# Exploring a minibinder for hypoxia-inducible factor-proline dioxygenase

The target is hypoxia-inducible factor-proline dioxygenase.

Target sequence: MQMDLRIWSAQNTAMVACYPGNGTGYVRHVDNPNGDGRCVTCIYYLNKDWDAKVSGGILRIFPEGKAQFADIEPKFDRLLFFWSDRRNPHEVQPAFATRYAITVWYFDADERARAKVKYLTGEKGVRVELNKPSDSVGKGVL

Starting binder: MKATIEELFDGIFVIDIKSSKGIAEKLLRKAVRKLKKAGKNGVKFKLDDFLKLPNEALEKLKKMQ

Backbone model:
Amino acid sequence: MQMDLRIWSAQNTAMVACYPGNGTGYVRHVDNPNGDGRCVTCIYYLNKDWDAKVSGGILRIFPEGKAQFADIEPKFDRLLFFWSDRRNPHEVQPAFATRYAITVWYFDADERARAKVKYLTGEKGVRVELNKPSDSVGKGVL
Amino acid sequence: MKATIEELFDGIFVIDIKSSKGIAEKLLRKAVRKLKKAGKNGVKFKLDDFLKLPNEALEKLKKMQ
């Protein structure tokens, strides 16, 4: 099956994030809980010589319907791909060293088109701003 | 690019790039500059050159299915 991800052109920007190493993390959330068009989350990790036993900062994914979770260390030169919807609630555990990542979202063209129509119905403007993970948590989903 | 690919659960892929030939270091320096300039722990910026790696990896994943 071919994934139609033409939508990165509407999002040819990325989110770069830093966890400053003071025990901050990111609470459990879903990137796209409500059909905003994002279908694949890609994270590129930039942290040299990361040892999660010392520095924490593990990304924990709780795949829907599974009793177990996946732990991903934010290692240098690592890409992580997962479905952006309710299949993959996830969190960033507290980080005790500065932790860098770049996030890119890929969109499903049909879902994105429907999301734009939905916003037009509720607003006079036409522009749909796509949310980063922190914005998803700020909407109170998960 | 040379990489190892591991599927941890259905649809969750970890790809460890064996050599990025300085791309990751360049991205890190750029990321640090952008975050300092913004004075924030998160900022959006354009990454046209950097989309090659995620796009190439995604195409490889599509072919595995």
């Amino acid at each position: 099956m071919q994934m139609d991800l033409r939508i990165w052109s509407a999002q040819n920007t990325a989110m770069v994030a830093c966890y400053p190493g003071n025990g901050t993390g990111y609470v459990r959330h879903v990137d796209n809980p409500n059909g905003d068009g994002r279908c694949v989350t890609c994270i590129y990790y930039l942290n040299k010589d990361w040892d999660a036993k010392v520095s924490g900062g593990i990304l924990r994914i709780f795949p829907e319907g599974k009793a177990q979770f996946a732990d991903i260390e934010p290692k240098f030169d690592r890409l992580l791909f997962f479905w952006s919807d309710r299949r993959n609630p996830h969190e960033v555990q507290p980080a005790f060293a500065t932790r860098y990542a770049i996030t890119v979202w890929y969109f499903d063209a049909d879902e994105r088109a429907r999301a734009k129509v939905k916003y037009l119905t509720g607003e006079k403007g036409v522009r749909v701003e796509l949310n980063k993970p922190s914005d998803s948590v700020g909407k109170g989903v998960l | 690019m040379k990489a190892t690919i591991e599927e941890l659960f259905d649809g969750i892929f970890v790809i460890d790039i064996k050599s990025s030939k300085g791309i990751a270091e360049k991205l890190l320096r750029k990321a640090v500059r952008k975050l300092k300039k913004a004075g924030k722990n998160g900022v959006k910026f354009k990454l046209d050159d950097f989309l090659k790696l995620p796009n190439e990896a995604l195409e490889k994943l599509k072919k595995m299915q």

Every structure and binding outcome here is computed rather than measured.

## Candidate 1: I12H and F45S

Binder I12, in strand 2, rests against target I61 and N88. Binder F45, in strand 3, pairs its backbone with target A14 and touches V16.

The variant shows greatly reduced predicted binding, so the starting design remains the current lead. The altered binder cannot be placed reliably on the target. Making two hydrophobic side chains polar probably removes important packing, though their effects cannot be separated.

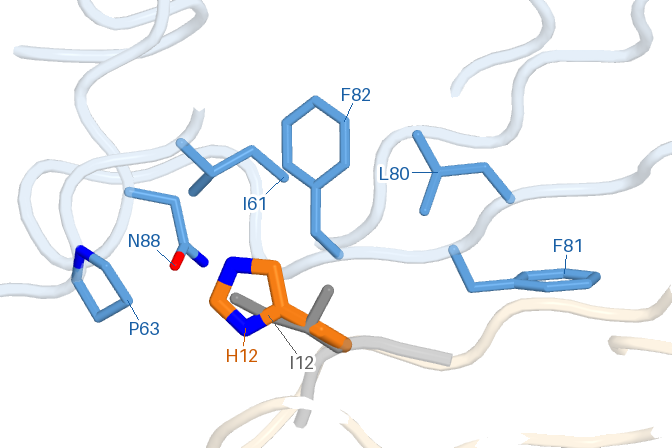
I12H near target I61 and N88, with the old side chain in gray, the new one in orange and target residues in blue. The close-ups each come from a single predicted structure, whose polar contacts are dashed; the text counts only contacts that most of the models share.

## Candidate 2: P54D

Binder P54, in a loop, only grazes target C42, L79, F81 and Y106.

With P54D in place, predicted binding is weaker than for the current lead. D54 contacts target F81 and hydrogen-bonds to Y106, while binder N55 loses a hydrogen bond to that tyrosine. A carboxylate may be costly in such nonpolar surroundings.

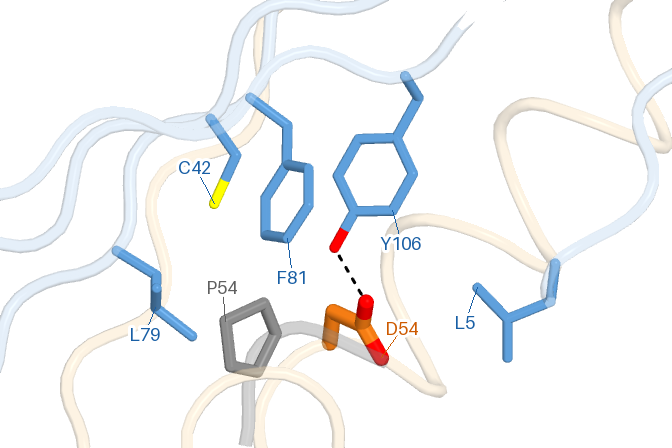
P54D among target C42, L79, F81 and Y106.

## Candidate 3: D48E

Binder D48, in helix 2, makes marginal contact with target N12.

The prediction marks D48E as probably a better binder, and it becomes the current lead. E48 has no consistent target contact, but binder F50 now reaches target V104. Glutamate suits helices better than aspartate, so the benefit may come indirectly, from a steadier helix.

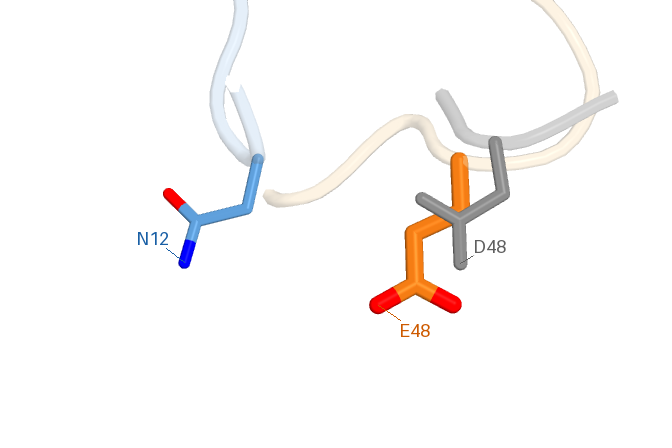
D48E beside target N12.

## Candidate 4: E7P and A24E

Binder E7, in strand 1, has no regular partner on the target. Binder A24, in helix 1, sits against target F76.

These replacements sharply reduce predicted affinity and are dropped. P7 stays out of contact, while E24 touches target F76 and D77, bringing negative charges together. Binder S20 also loses a hydrogen bond to D77. Repulsion is a plausible cause, although proline could also disturb the strand.

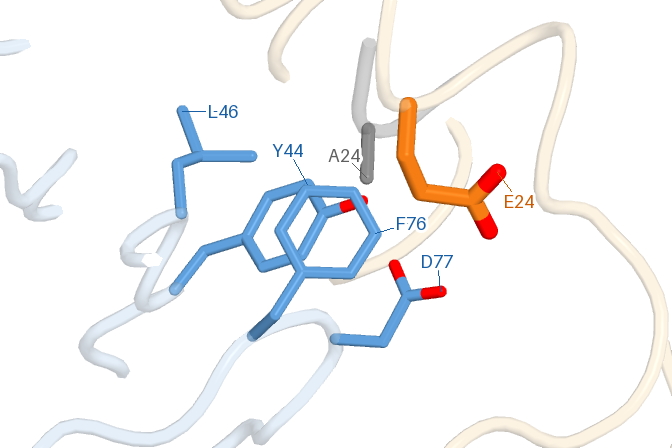
A24E beside target F76 and D77.

## Candidate 5: L51F

Binder L51, in helix 2, leans on target V104.

The L51F variant shows reduced binding in the prediction and is set aside. The ring reaches target Y44, I102 and V104, but binder L53 loses Y44 and binder L27 loses target L46. The larger side chain may win its contacts at the expense of the surrounding packing.

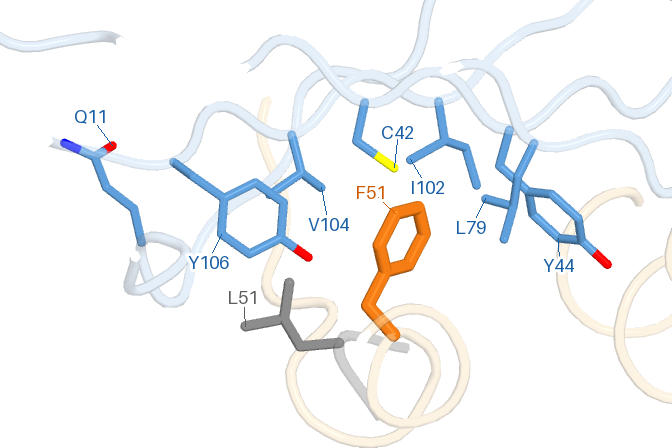
L51F with target Y44, I102 and V104.

## Candidate 6: P54M

In the current lead, the binder's loop residue P54 rests on target C42.

With P54M in place, modelled binding is much weaker. Methionine spreads across target C42, F81, V104 and Y106, yet binder L27 loses target L46 and I102. Since charged and hydrophobic replacements both fare poorly, proline's compact shape or backbone restraint may matter more than polarity alone.

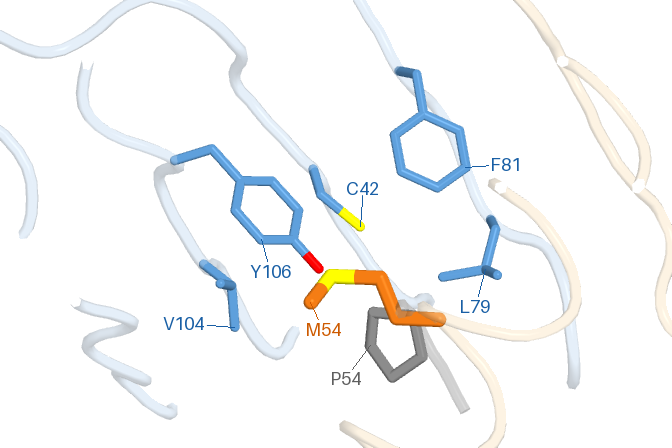
P54M among target C42, F81, V104 and Y106.

## Candidate 7: L61R

Binder L61, in helix 3, lies against target M3 and F81.

L61R is predicted to be a far worse binder, and leucine stays. Arginine finds no lasting target contact, and distant binder L35 loses target V16 and A17. A charged group is probably a poor substitute for leucine on this hydrophobic surface.

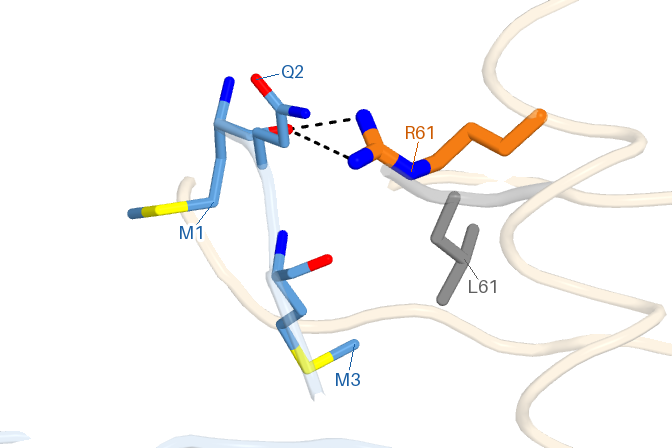
L61R near target M1, Q2 and M3, with the old binder overlaid on the new pose.

## Candidate 8: L35R and K62R

Binder L35, in helix 1, contacts target V16, A17, C18 and Y100. Binder K62, in helix 3, just brushes target L5.

Together the replacements enhance predicted affinity, and both join D48E in the current lead. R35 lies against target C18, T98 and Y100, and R62 hydrogen-bonds to the backbone of target M3, although binder N41 loses its backbone bond to C18. Arginine's long stem and hydrogen-bonding tip may suit these sites, but neither replacement can be credited alone.

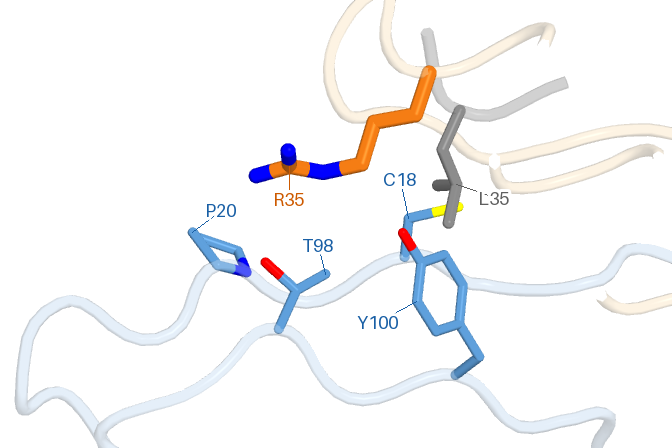
L35R near target C18, T98 and Y100, with the old binder overlaid on the new pose.

## Candidate 9: V43F

Binder V43, in strand 3, only skims target V16 in the current lead.

The V43F variant shows much poorer predicted binding and is dropped. F43 gains packing and a backbone hydrogen bond with V16, but binder P54 and N55 lose their hydrogen bonds to target Y106. Accommodating the ring may shift the binder, with costs far from the replacement.

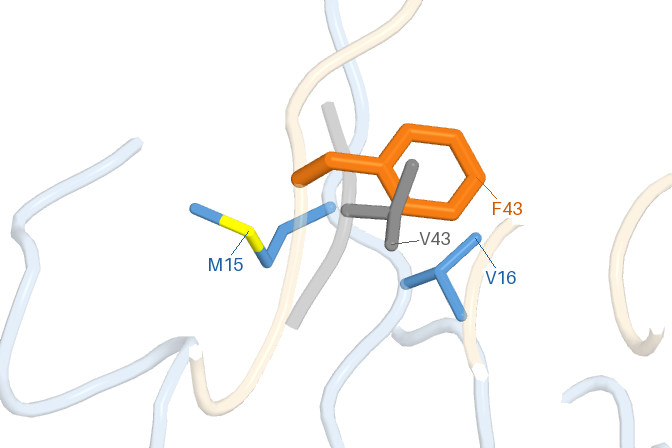
V43F beside target M15 and V16.

## Candidate 10: I17N

Binder I17, in strand 2, forms a backbone hydrogen bond with target D77 and nestles against D77 and L79.

With I17N in place, binding is expected to be far weaker, so isoleucine stays. Asparagine hardly reaches D77, and the backbone bond disappears. Isoleucine favors strands and covers hydrophobic surface, so it probably holds the backbone in position for pairing.

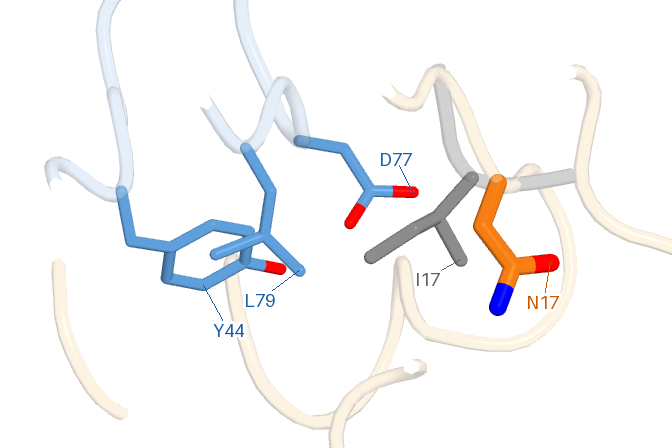
I17N with target Y44, D77 and L79.

## Candidate 11: I15V

Binder I15, also in strand 2, pairs its backbone with target L79 and touches F81.

The prediction points to a better binder, and I15V enters the current lead. V15 keeps both interactions and adds packing against L79. Binder S20 gains hydrogen bonds to target Y44 and D77, and binder N41 regains its backbone bond to target C18. Valine retains isoleucine's preference for strands, and its smaller size may let the chains settle together.

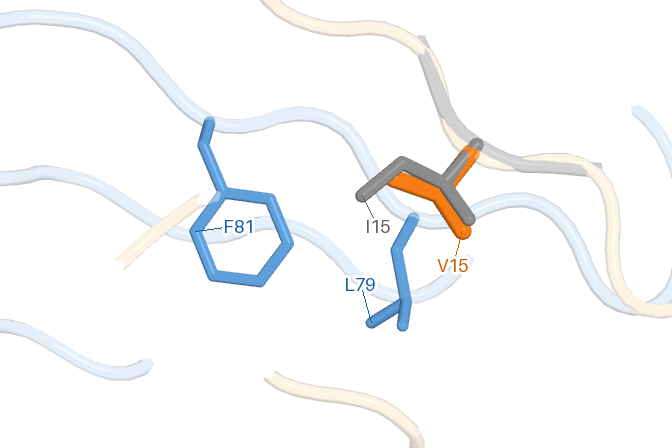
I15V beside target L79 and F81.

## Candidate 12: G42I

Binder G42, in strand 3, lightly contacts the target stretch from M15 to C18.

The replacement greatly reduces computed affinity and is not kept. I42 presses against target M15 and A17, but binder V15 loses its packing on target L79, and binder S20 loses its recently gained hydrogen bonds. Glycine's small size or flexibility may help seat the binder.

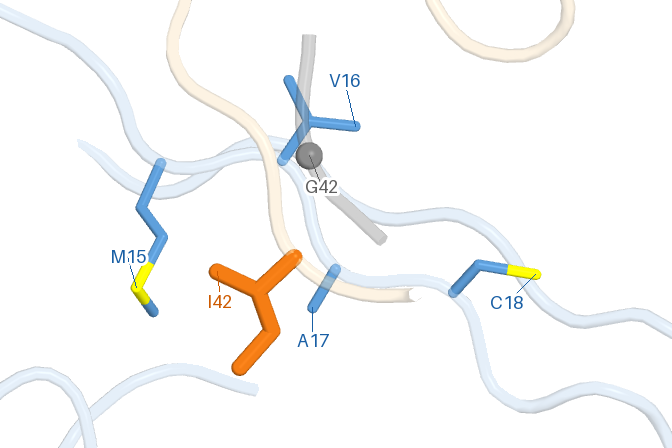
G42I along target M15, V16, A17 and C18.

## Candidate 13: G42I and N55D

Binder G42 again starts with only faint contact along target M15 to C18. Binder N55, in a loop, has no persistent target contact in the current lead.

This variant shows reduced predicted binding, and the lead stands. I42 meets target M15 and A17 and D55 hydrogen-bonds to target Y106, but binder S20 loses the same bonds as before. The drop is smaller than with G42I alone, perhaps because the Y106 bonds partly compensate in this combination.

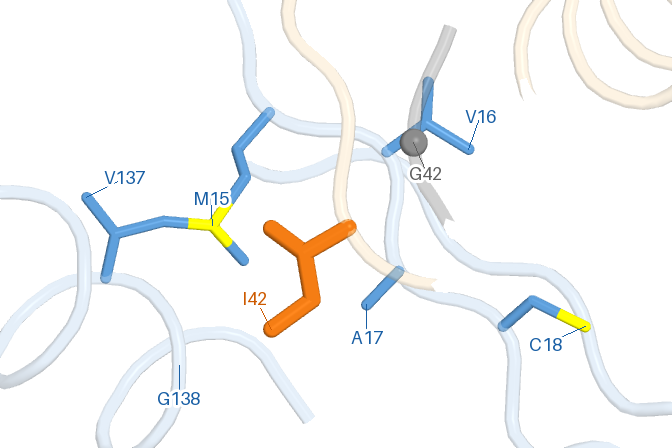
G42I with target M15, A17, V137 and G138.

## Candidate 14: L51F and P54A

Binder L51, in helix 2, now only grazes target I7, while binder P54, in the following loop, brushes target L79 and F81.

With both in place, predicted binding is weaker than for the current lead. F51 contacts target Q11, N12, T13 and V104, while A54 makes only light contact. Binder V15 loses packing on L79 and binder S20 loses hydrogen bonds. The ring may again disturb the wider fit, though alanine's share is unknown.

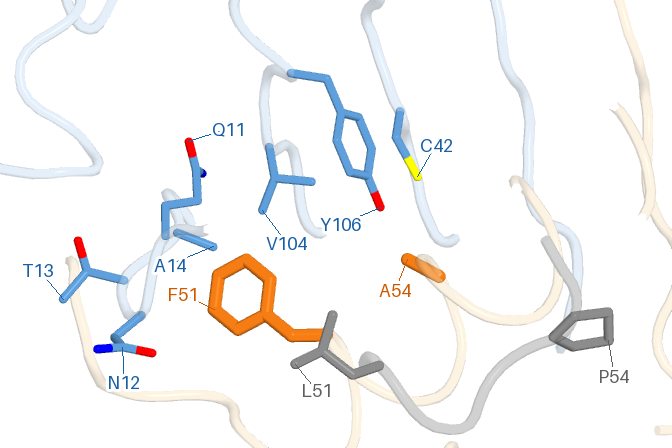
L51F and P54A near target N12, C42, V104 and Y106.

## Candidate 15: F9H and K44R

Binder F9, in strand 1, covers target P63, K66, Q68, F69 and A70. Binder K44, in strand 3, touches target M15.

By prediction this is probably a worse binder, and neither replacement is kept. R44 preserves the M15 contact, whereas H9 retains only P63 and A70. The smaller, more polar ring is the likelier cause, but it is not tested alone.

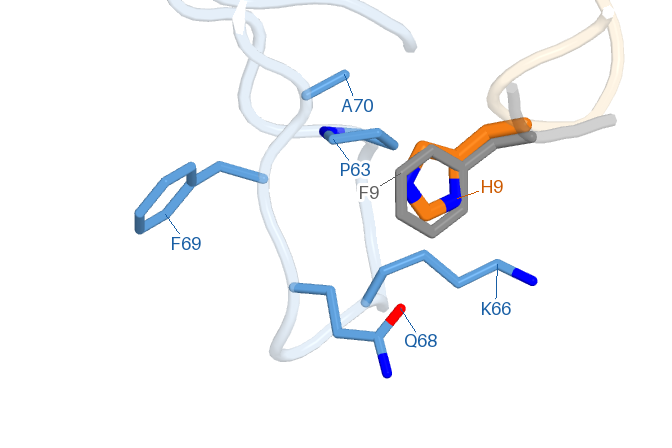
F9H with target P63, K66, Q68, F69 and A70.

## Candidate 16: Q65T

Q65, the binder's C-terminal residue, has slight contact with target M1, M3, W83 and R87.

The replacement lowers predicted affinity, so glutamine stays. T65 settles against target M1 and Q2, while binder K44, L47 and L58 lose target M15, I7 and V40, respectively. Contacts between chain ends may be worth less than the packing given up.

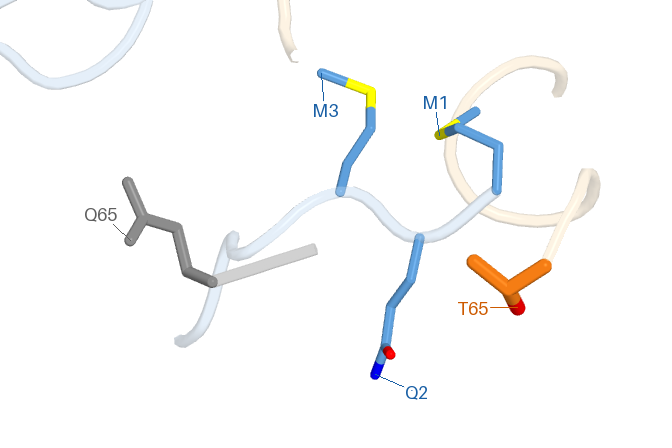
Q65T near target M1, Q2 and M3, with the old binder overlaid on the new pose.

## Candidate 17: A24G and N55D

Binder A24, in helix 1, fits against target Y44 and F76, while the binder's loop residue N55 has no regular target partner.

The variant shows far weaker modelled binding and is discarded. G24 only skims the aromatic patch, D55 scarcely reaches target W8, and binder S20 loses hydrogen bonds to Y44 and D77. Glycine removes a packing methyl group and may loosen the helix, but either replacement could be responsible.

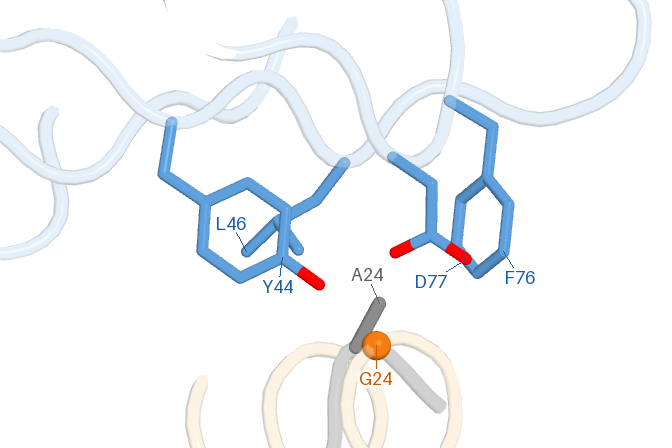
A24G among target Y44, L46, F76 and D77.

## Candidate 18: N55D

Here the binder's loop residue N55, which lacks consistent target contact, is replaced alone.

With N55D in place, predicted binding is far weaker than for the current lead. D55 likewise finds no partner, so local contacts do not explain the result, though binder S20, K44 and F50 lose interactions elsewhere. The previous drop therefore cannot be pinned on A24G. N55D and G42I also each cost more alone than together, so their predicted effects do not simply add.

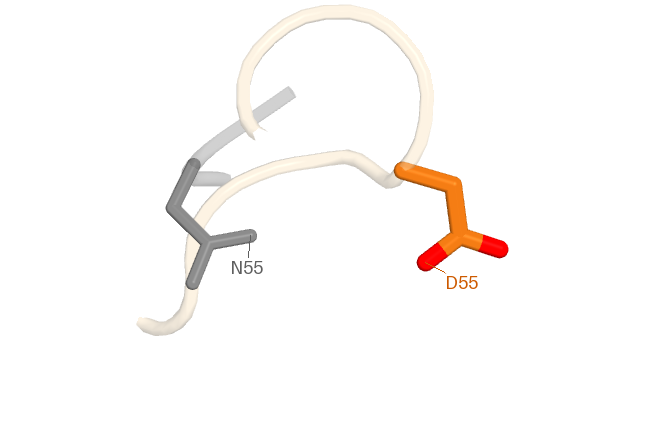
N55D with the old binder overlaid on the new pose and no target residue close enough to draw.

## Candidate 19: D10P

Binder D10 sits in the loop between strands 1 and 2, without sustained target contact.

The prediction suggests a neutral change, and the current lead is retained. P10 grazes target W83, and binder I12 gains contact with target P63. This turn probably tolerates proline without benefiting from it.

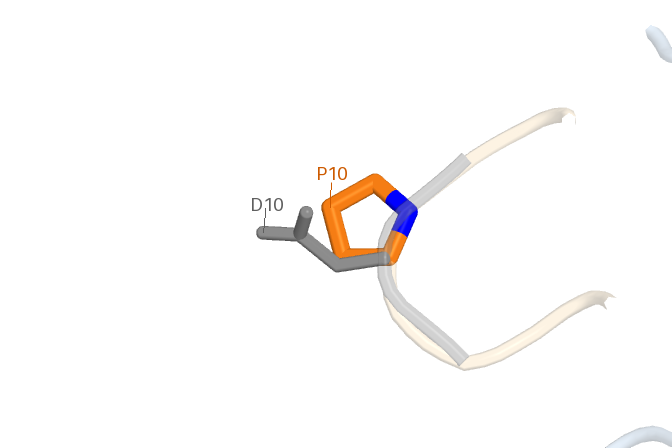
D10P, with no target residue near enough to show.

## The final design

The best design carries I15V, L35R, D48E and K62R, and is predicted to bind far better than the starting binder, with a confidently modelled interface.

Final binder: MKATIEELFDGIFVVDIKSSKGIAEKLLRKAVRKRKKAGKNGVKFKLEDFLKLPNEALEKLRKMQ

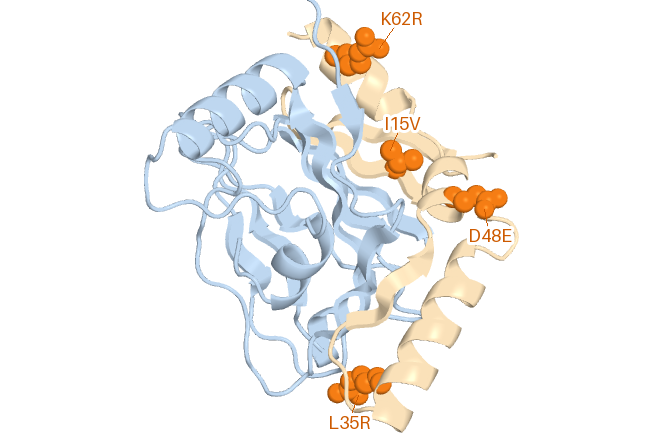
The final complex, with the target in pale blue, the binder in pale orange and side chains that differ from the start as orange spheres.

## What this target wants from a binder

The predictions favor backbone pairing along two stretches of the target. Binder F13, V15 and I17 pair with target F81, L79 and D77, while binder N41, V43, F45 and L47 pair with target C18, V16, A14 and N12. Branched hydrophobic side chains suit binder positions 15 and 17, with valine preferred at 15. Nearby, binder D16 forms a salt bridge with target R78, and binder S20 hydrogen-bonds to target Y44 and D77.

Nonpolar packing surrounds this framework. Binder F9 spreads an aromatic ring over the target loop around P63 and F69, and the small binder A24 fits against target Y44 and F76. Binder F45 and F50 reach target I102 and V104, respectively, and binder L61 covers target V40, F81 and W83. Charged side chains are favored as glutamate at binder position 48 and as arginines, tested only together, at 35 and 62.

The predictions argue against making binder I17 or L61 polar, adding bulk at binder positions 42, 43 or 51, and the replacements tried at P54, N55 and Q65. Paired replacements also suggest caution with polar residues at binder positions 9, 12 and 45, and with negative charge beside target D77. Extra local contacts often accompany weaker predicted binding, so a side chain is best judged by how the whole interface responds.